How can a nanobody grip a surface where exposed hydrophobic side chains lie among charged and polar ones? That is the problem posed by this largely helical site on an ABM domain-containing protein from a Desulfobacteraceae bacterium. A binder must cover the oily patches without stranding polar groups away from water. All structures and outcomes here are model predictions, and experiments might show something different.

Target sequence: MTVKILIKRQFKDGALKDAHEMLTQARINAMGFKGYISSETLSGCDNPNKVNVLSLWQNKEAWDLYAKSDVRKENENKYANVLENPTEYETFILGMQM

Starting nanobody: QVQLVESGGGLVQAGGSLRLSCTASGYTFDIPLMAWYRQAPGKERELVAAINVYGNTIYADSVKGRFTISRDNTKNTVSLQMDSLKPEDTAVYYCNAKRAPSGSYRVENFWGQGTQVTVSS

In silico complex, binder last:
Amino acid sequence: MTVKILIKRQFKDGALKDAHEMLTQARINAMGFKGYISSETLSGCDNPNKVNVLSLWQNKEAWDLYAKSDVRKENENKYANVLENPTEYETFILGMQM
Amino acid sequence: QVQLVESGGGLVQAGGSLRLSCTASGYTFDIPLMAWYRQAPGKERELVAAINVYGNTIYADSVKGRFTISRDNTKNTVSLQMDSLKPEDTAVYYCNAKRAPSGSYRVENFWGQGTQVTVSS
């Protein structure tokens, strides 16, 4: 079942260049995994340091494999110092479960 | 176990065009991502463009609108059309392929030997 992952990040002031690098590398890494479909990057209208990514995957297992991967963890660790808090995640299915 | 061979590099005047090509051979089953990187003298290797099997693309900001990556999944060939070339595009261009083997959390990286692109003023 197709899933969307809301990846939530709050960057420190002055870190948006590093944020761009982090998100670019994250998307490159994800594109190398089976089941990756697409991503959308969203900036807060009144808070440009609030940057969310909606990532679309063919199923939960495909996302879980990537999320646990060394390349995902390494990228998060490399940029940990430019985040106010650790990256947060919310997982959604498409549509409503009735 | 994957070999990547680049071609199409050379010398061109500013404003000109080149088309790079890279063909994967060997054990080429299931290569989700192919990319072009470049490295200028004294600089770190940087991403230029990447494309996956579904046609999703990423471009470095410095090349958006000038370069176009494309891929032929049946031939495992990736190409980079480079238009409106600038002296700043002078670098060795490397083909790259990435895959995560089934059930693995580690990504395999394969690199070509590189092809020189020189853009003169």

Residues are numbered sequentially along each chain, not by an antibody scheme. At the start, the binder's CDR1 and CDR2 loops gather around target Ile28, Met31 and Gly32, while CDR3 reaches target Phe33 and the stretch from Leu65 to Val71. Every mutation is in the binder, and each design is built on and compared with the running best.

## Design 1

Q: Is the Pro32→Arg variant worth synthesizing for tighter binding?

A: Likely yes, since it is predicted to bind better. In CDR1, proline rests against target Gly32, whereas arginine lies against Lys34. Binder Ile58, Ala100 and Pro101 also pick up contacts with target Thr24, Lys34 and Phe33, respectively. Arginine and lysine are both positive, so the benefit probably comes from their aliphatic stems meeting or from a freer backbone. Arg32 enters the running best.

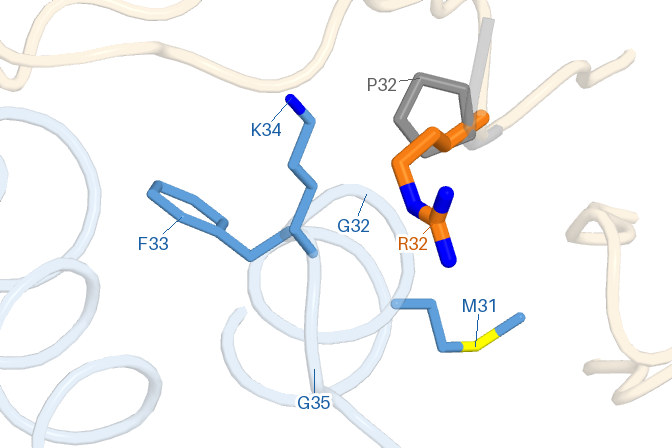
Pro32→Arg beside target Gly32, Phe33 and Lys34, with the old side chain gray, the new one orange and target residues blue. Each close-up shows one of several predicted models, with close polar atoms joined by dashes; the description keeps to bonds found in a majority of the models.

## Design 2

Q: What happens to binding if I introduce Ser102→Glu?

A: Predicted binding stays about the same. This CDR3 serine has no steady partner, and glutamate forms a salt bridge with target Lys34. Binder Val107 gains a backbone hydrogen bond too, but binder Tyr54 loses its bond to target Gln58, and the new Ala100 and Pro101 contacts go. The gains and losses may cancel, and the mutation is dropped.

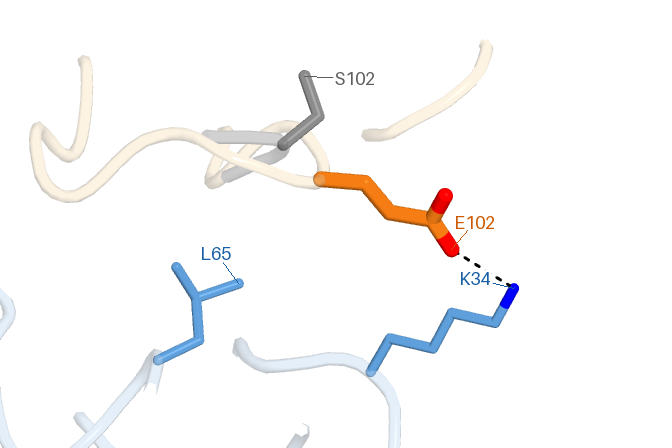
Ser102→Glu with target Lys34 and Leu65.

## Design 3

Q: Should Ala50→Gly/Asn56→Leu be considered a gain-of-binding variant?

A: Yes, it is predicted to gain binding. In CDR2, Asn56 only grazes target Met31, Tyr36 and Ile37, while leucine settles against Tyr36. Position 50 makes only light contact before and after. Binder Val107 gains a backbone hydrogen bond to target Asp70, although bonds to target Gln58 and Arg27 disappear. Leucine against an aromatic ring is a plausible benefit, but neither mutation is tested alone. Both are carried forward.

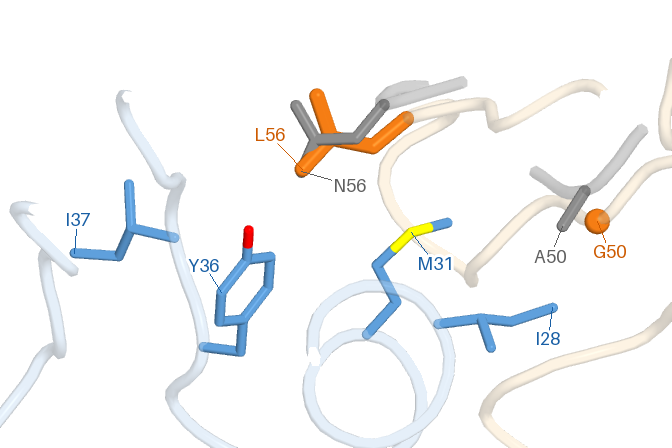
Ala50→Gly/Asn56→Leu with target Ile28, Met31, Tyr36 and Ile37.

## Design 4

Q: Is complex formation favored or disfavored by Asn52→Phe?

A: Strongly disfavored, in the prediction. Asn52 in CDR2 lies against target Met31 and hydrogen-bonds to its backbone. Phenylalanine cannot make that bond and needs more room, either of which could matter. The variant cannot be placed reliably on the target, so its contacts are unknown. Asn52 stays.

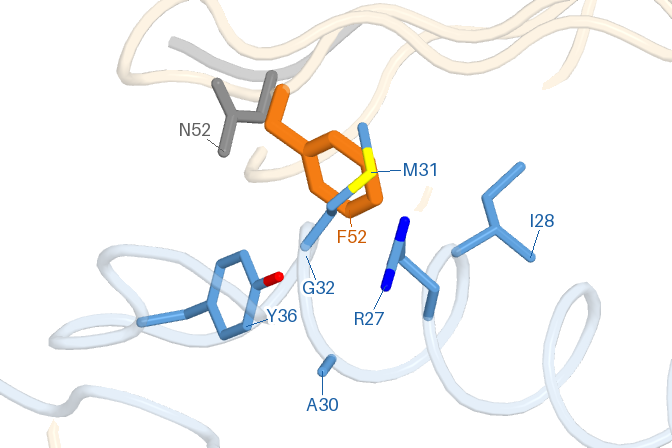
Asn52→Phe laid onto the earlier design's pose, near target Met31, Gly32 and Tyr36.

## Design 5

Q: Is binding preserved in the Leu33→Tyr variant?

A: No, predicted binding is greatly reduced. Leu33 in CDR1 nestles against target Ile28, Met31 and Gly32, a nonpolar patch of helix. With tyrosine, no dependable arrangement of the complex emerges. Its long, flat ring may be a poor shape for this patch, and leucine is retained.

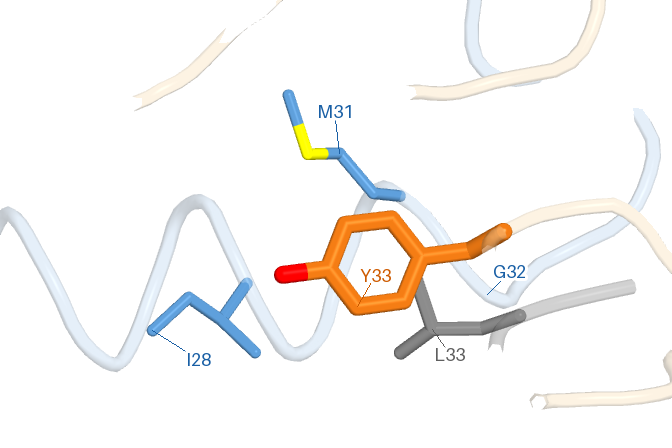
Leu33→Tyr with target Ile28, Met31 and Gly32.

## Design 6

Q: Is Ile51→Leu/Arg106→Leu worth making if I want tighter binding?

A: No, it is expected to bind far worse. Position 51 in CDR2 loses its faint touch on target Met31. In CDR3, Arg106 lies against target Asp70, which leucine hardly reaches. Binder Pro101 also leaves target Phe33, though binder Tyr37 gains a hydrogen bond to target Gln25. Removing a positive charge beside an aspartate is a likely cost, but this pair cannot assign the blame. Neither mutation is kept.

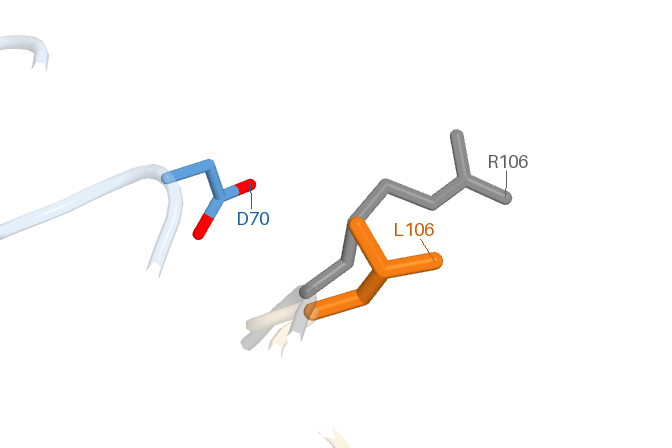
Arg106→Leu with target Asp70.

## Design 7

Q: What does Tyr54→Ile/Ile58→Met do to binding?

A: Computed binding falls sharply. In CDR2, Tyr54 only brushes target Tyr36 and Gln58, while Ile58 sits against Arg27, Ile28 and Met31. Replacing that branched side chain with flexible methionine may loosen the fit. However, the variant has no trustworthy structure and the mutations are never separated. The running best stands.

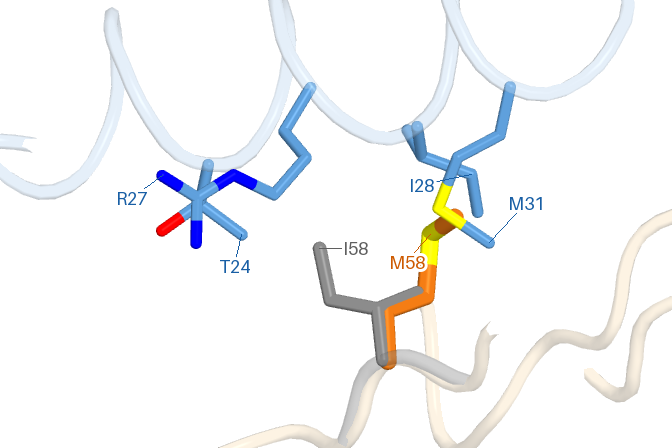
Ile58→Met laid onto the earlier design's pose, with target Thr24, Arg27, Ile28 and Met31.

## Design 8

Q: Does Asn52→Trp count as a gain-of-binding variant?

A: No, it shows a large predicted loss, and its placement on the target is uncertain. Tryptophan can donate a hydrogen bond, but its bulky ring probably cannot present that donor to the target Met31 backbone as asparagine does. Together with phenylalanine, this suggests a tight space. Asn52 remains.

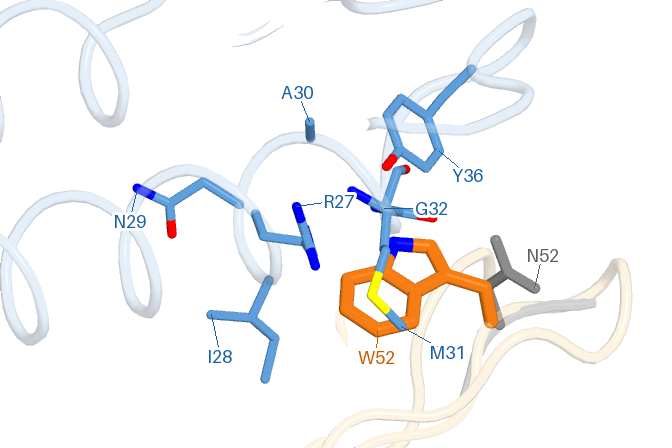
Asn52→Trp laid onto the earlier design's pose, near target Ile28, Met31 and Tyr36.

## Design 9

Q: Does Arg106→Leu alone favor or disfavor complex formation?

A: It is predicted to disfavor it heavily. The arginine's contact with target Asp70 gives way to a complex that cannot be modelled with confidence. This mutation is therefore enough for a large loss without Ile51→Leu, perhaps because the acidic neighbor suits a long, positive side chain. Arg106 stays.

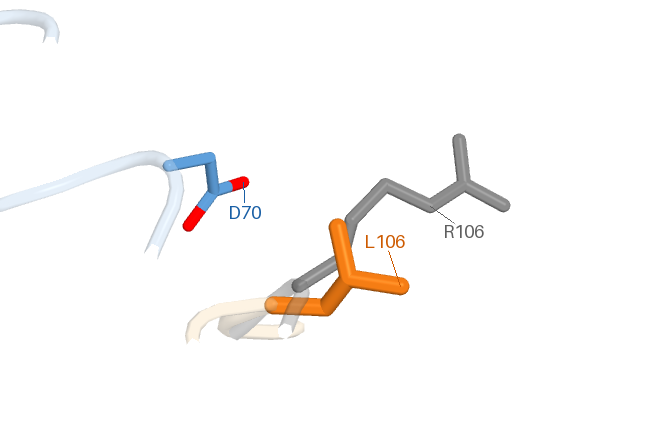
Arg106→Leu laid onto the earlier design's pose, beside target Asp70.

## Design 10

Q: Does binding survive Leu33→Trp/Thr57→Arg?

A: It is much reduced in the model, with no convincing bound structure. Thr57 in CDR2 only skims target Met31, whereas Leu33 fits against Ile28, Met31 and Gly32. Crowding by tryptophan seems likely, although the added charge at position 57 could contribute. Both mutations are discarded.

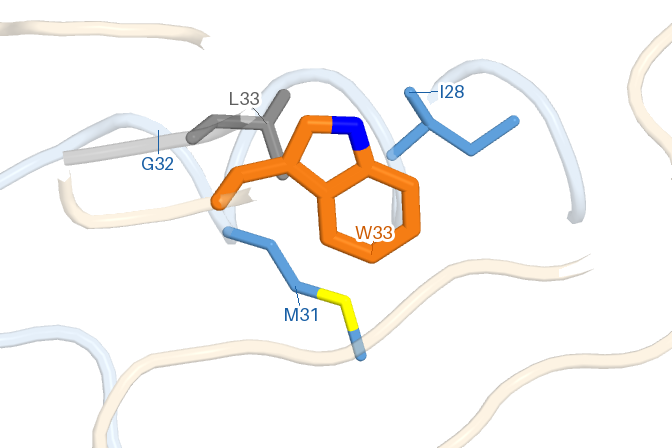
Leu33→Trp with target Ile28, Met31 and Gly32.

## Design 11

Q: Is Leu33→Trp worth synthesizing on its own?

A: No, it is predicted to bind far worse, again without a reliable placement. Tryptophan does this damage even with binder Thr57 intact. Target Gly32 has no side chain, so leucine may approach the helix more closely than a rigid double ring could. The running best keeps Leu33.

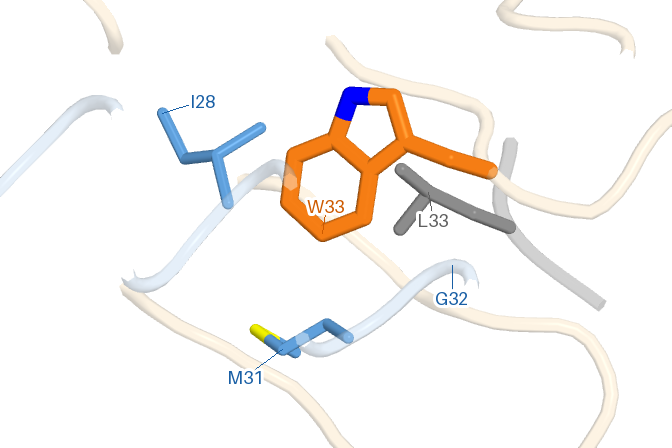
Leu33→Trp beside target Ile28, Met31 and Gly32.

## Design 12

Q: If I introduce Leu33→Met, what happens to binding?

A: Predicted binding drops steeply, and the bound geometry is unresolved. Methionine is hydrophobic and close to leucine in volume, so bulk alone cannot explain the losses here. All three replacements lack leucine's forked aliphatic tip, which suggests that the patch at target Ile28, Met31 and Gly32 selects for shape. Leucine stays.

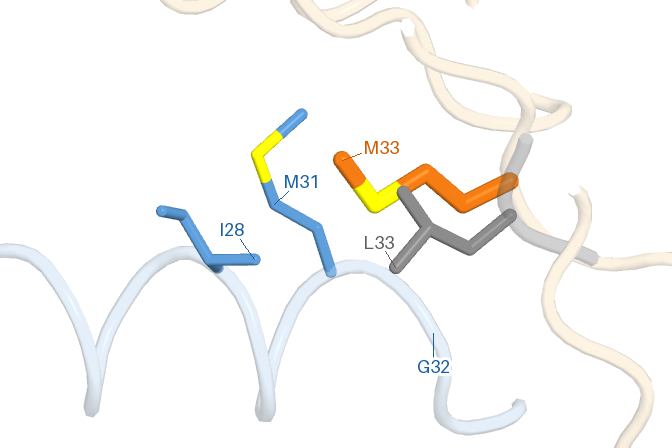
Leu33→Met with target Ile28, Met31 and Gly32.

## Design 13

Q: Is Asn52→Tyr/Ala100→His a gain-of-binding variant?

A: No, the computed loss is large, and no credible complex is found. Ala100 in CDR3 lightly touches target Gly32 and Lys34, while Asn52 bonds to the Met31 backbone. The result matches the other aromatic replacements of Asn52, though histidine's share is unknown. Neither mutation goes forward.

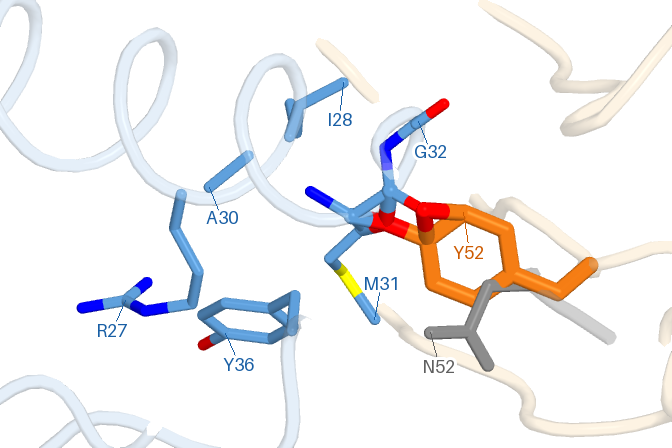
Asn52→Tyr near target Met31, Gly32 and Tyr36.

## Design 14

Q: Is the complex favored or disfavored by Val107→Gly?

A: Disfavored, according to the model. Val107 in CDR3 contacts target Phe33 and Val71, and its backbone hydrogen-bonds to Asp70. Glycine holds none of these, and binder Tyr105 loses its packing against target Leu65 and Lys68. A new salt bridge from binder Arg106 to target Glu74 does not make up the difference. Valine probably both covers hydrophobic surface and steadies the loop, and it is retained.

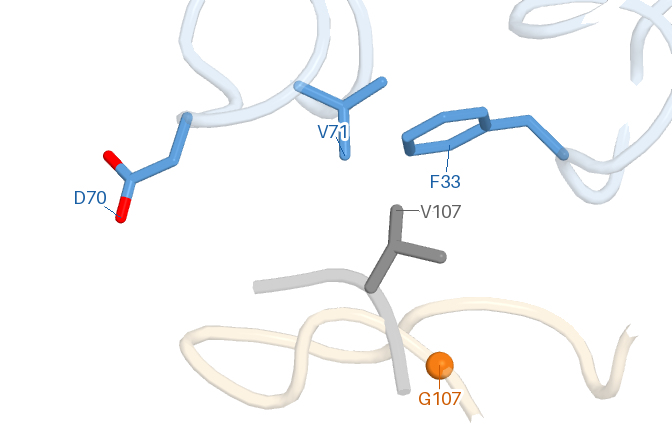
Val107→Gly with target Phe33, Asp70 and Val71.

## Design 15

Q: Is binding preserved in the Lys98→Arg variant?

A: It is predicted to be preserved and improved. Lys98 in CDR3 has no lasting target contact, whereas arginine hydrogen-bonds to target Asn29. Binder Leu33 gives up its contact with target Gly32. Since the charge is unchanged, arginine's longer reach and additional donors are the likely advantage. Arg98 joins the running best.

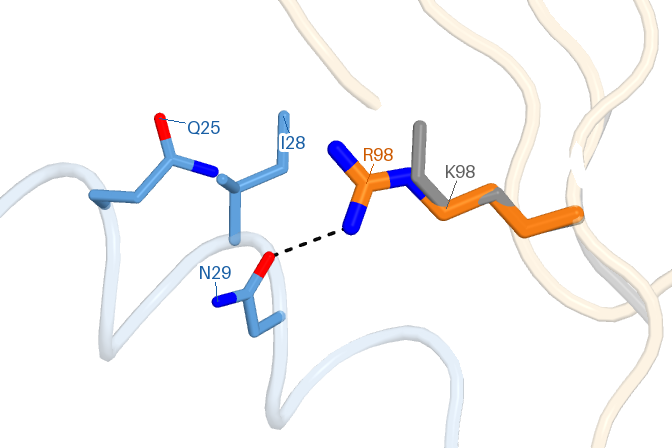
Lys98→Arg with target Gln25, Ile28 and Asn29.

## Design 16

Q: Would Arg98→Tyr be worth synthesizing for a tighter complex?

A: No, its predicted binding is far worse. In place of arginine's link to target Asn29, tyrosine bonds to the backbones of Asn29 and Gly32 and lies against both residues and Phe33. Further contacts appear elsewhere, including a salt bridge from binder Glu44 to target Lys78. These contacts do not explain the loss. Arg98 stays.

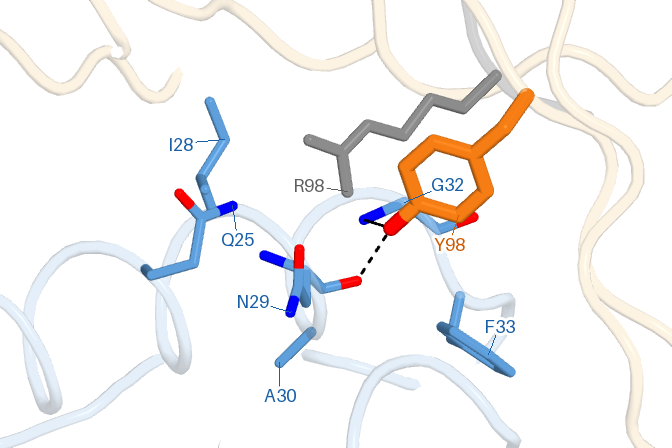
Arg98→Tyr with target Asn29, Gly32 and Phe33.

## Design 17

Q: How does binding respond to Ala35→Val?

A: It is expected to stay roughly where it is. Ala35, at the end of CDR1, scarcely meets target Ile28, while valine makes fuller contact, and binder Leu33 regains target Gly32. The extra packing may add little because other binder residues already cover Ile28. The mutation is not kept.

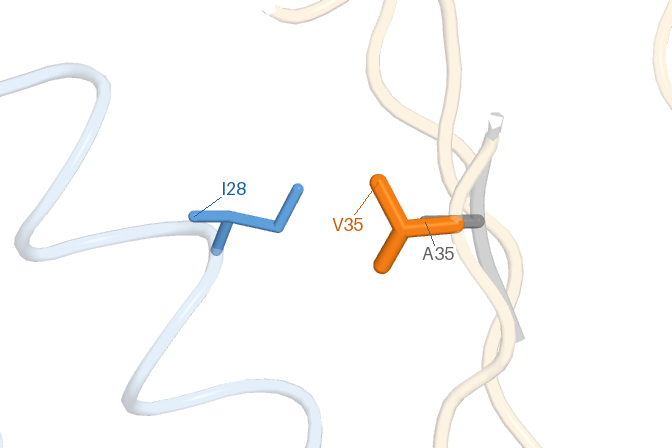
Ala35→Val with target Ile28.

## What this target wants

The best design overall is Pro32→Arg/Ala50→Gly/Asn56→Leu/Lys98→Arg, from design 15. It is predicted to bind far better than the starting nanobody, with a confidently modelled interface.

Final sequence: QVQLVESGGGLVQAGGSLRLSCTASGYTFDIRLMAWYRQAPGKERELVAGINVYGLTIYADSVKGRFTISRDNTKNTVSLQMDSLKPEDTAVYYCNARRAPSGSYRVENFWGQGTQVTVSS

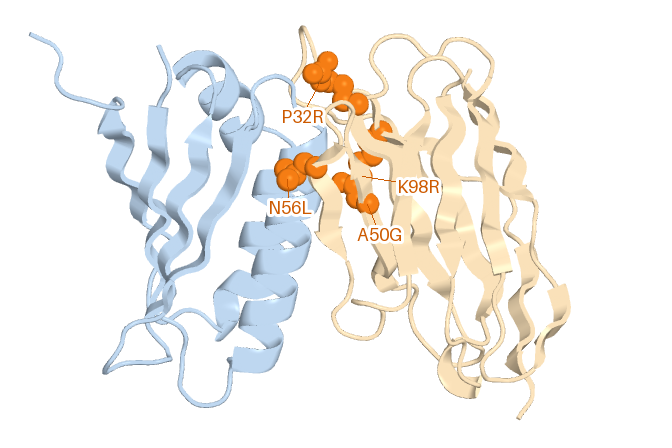
The whole final complex, with the target pale blue, the binder pale orange and side chains that differ from the start as orange spheres.

The predictions favor branched aliphatic side chains over the target's hydrophobic patches. Binder Leu33, Leu47 and Ile58 cover target Ile28, with Leu33 and Ile58 also reaching Met31. Binder Val107 meets target Phe33 and Val71, while nearby Pro101 and Tyr105 rest on target Leu65. Binder Leu56 lies against target Tyr36, though its benefit is seen only together with Gly50.

Around these patches, the predictions favor a compact asparagine at binder position 52 for the target Met31 backbone, and arginines at positions 32, 98 and 106, facing target Lys34, Asn29 and Asp70, respectively.

They argue against aromatic rings at binder positions 33 and 52, methionine at 33, tyrosine at 98, leucine at 106 and glycine at 107. Additional contacts do not by themselves improve predicted binding, as this site appears to depend on each side chain having a suitable shape and polarity.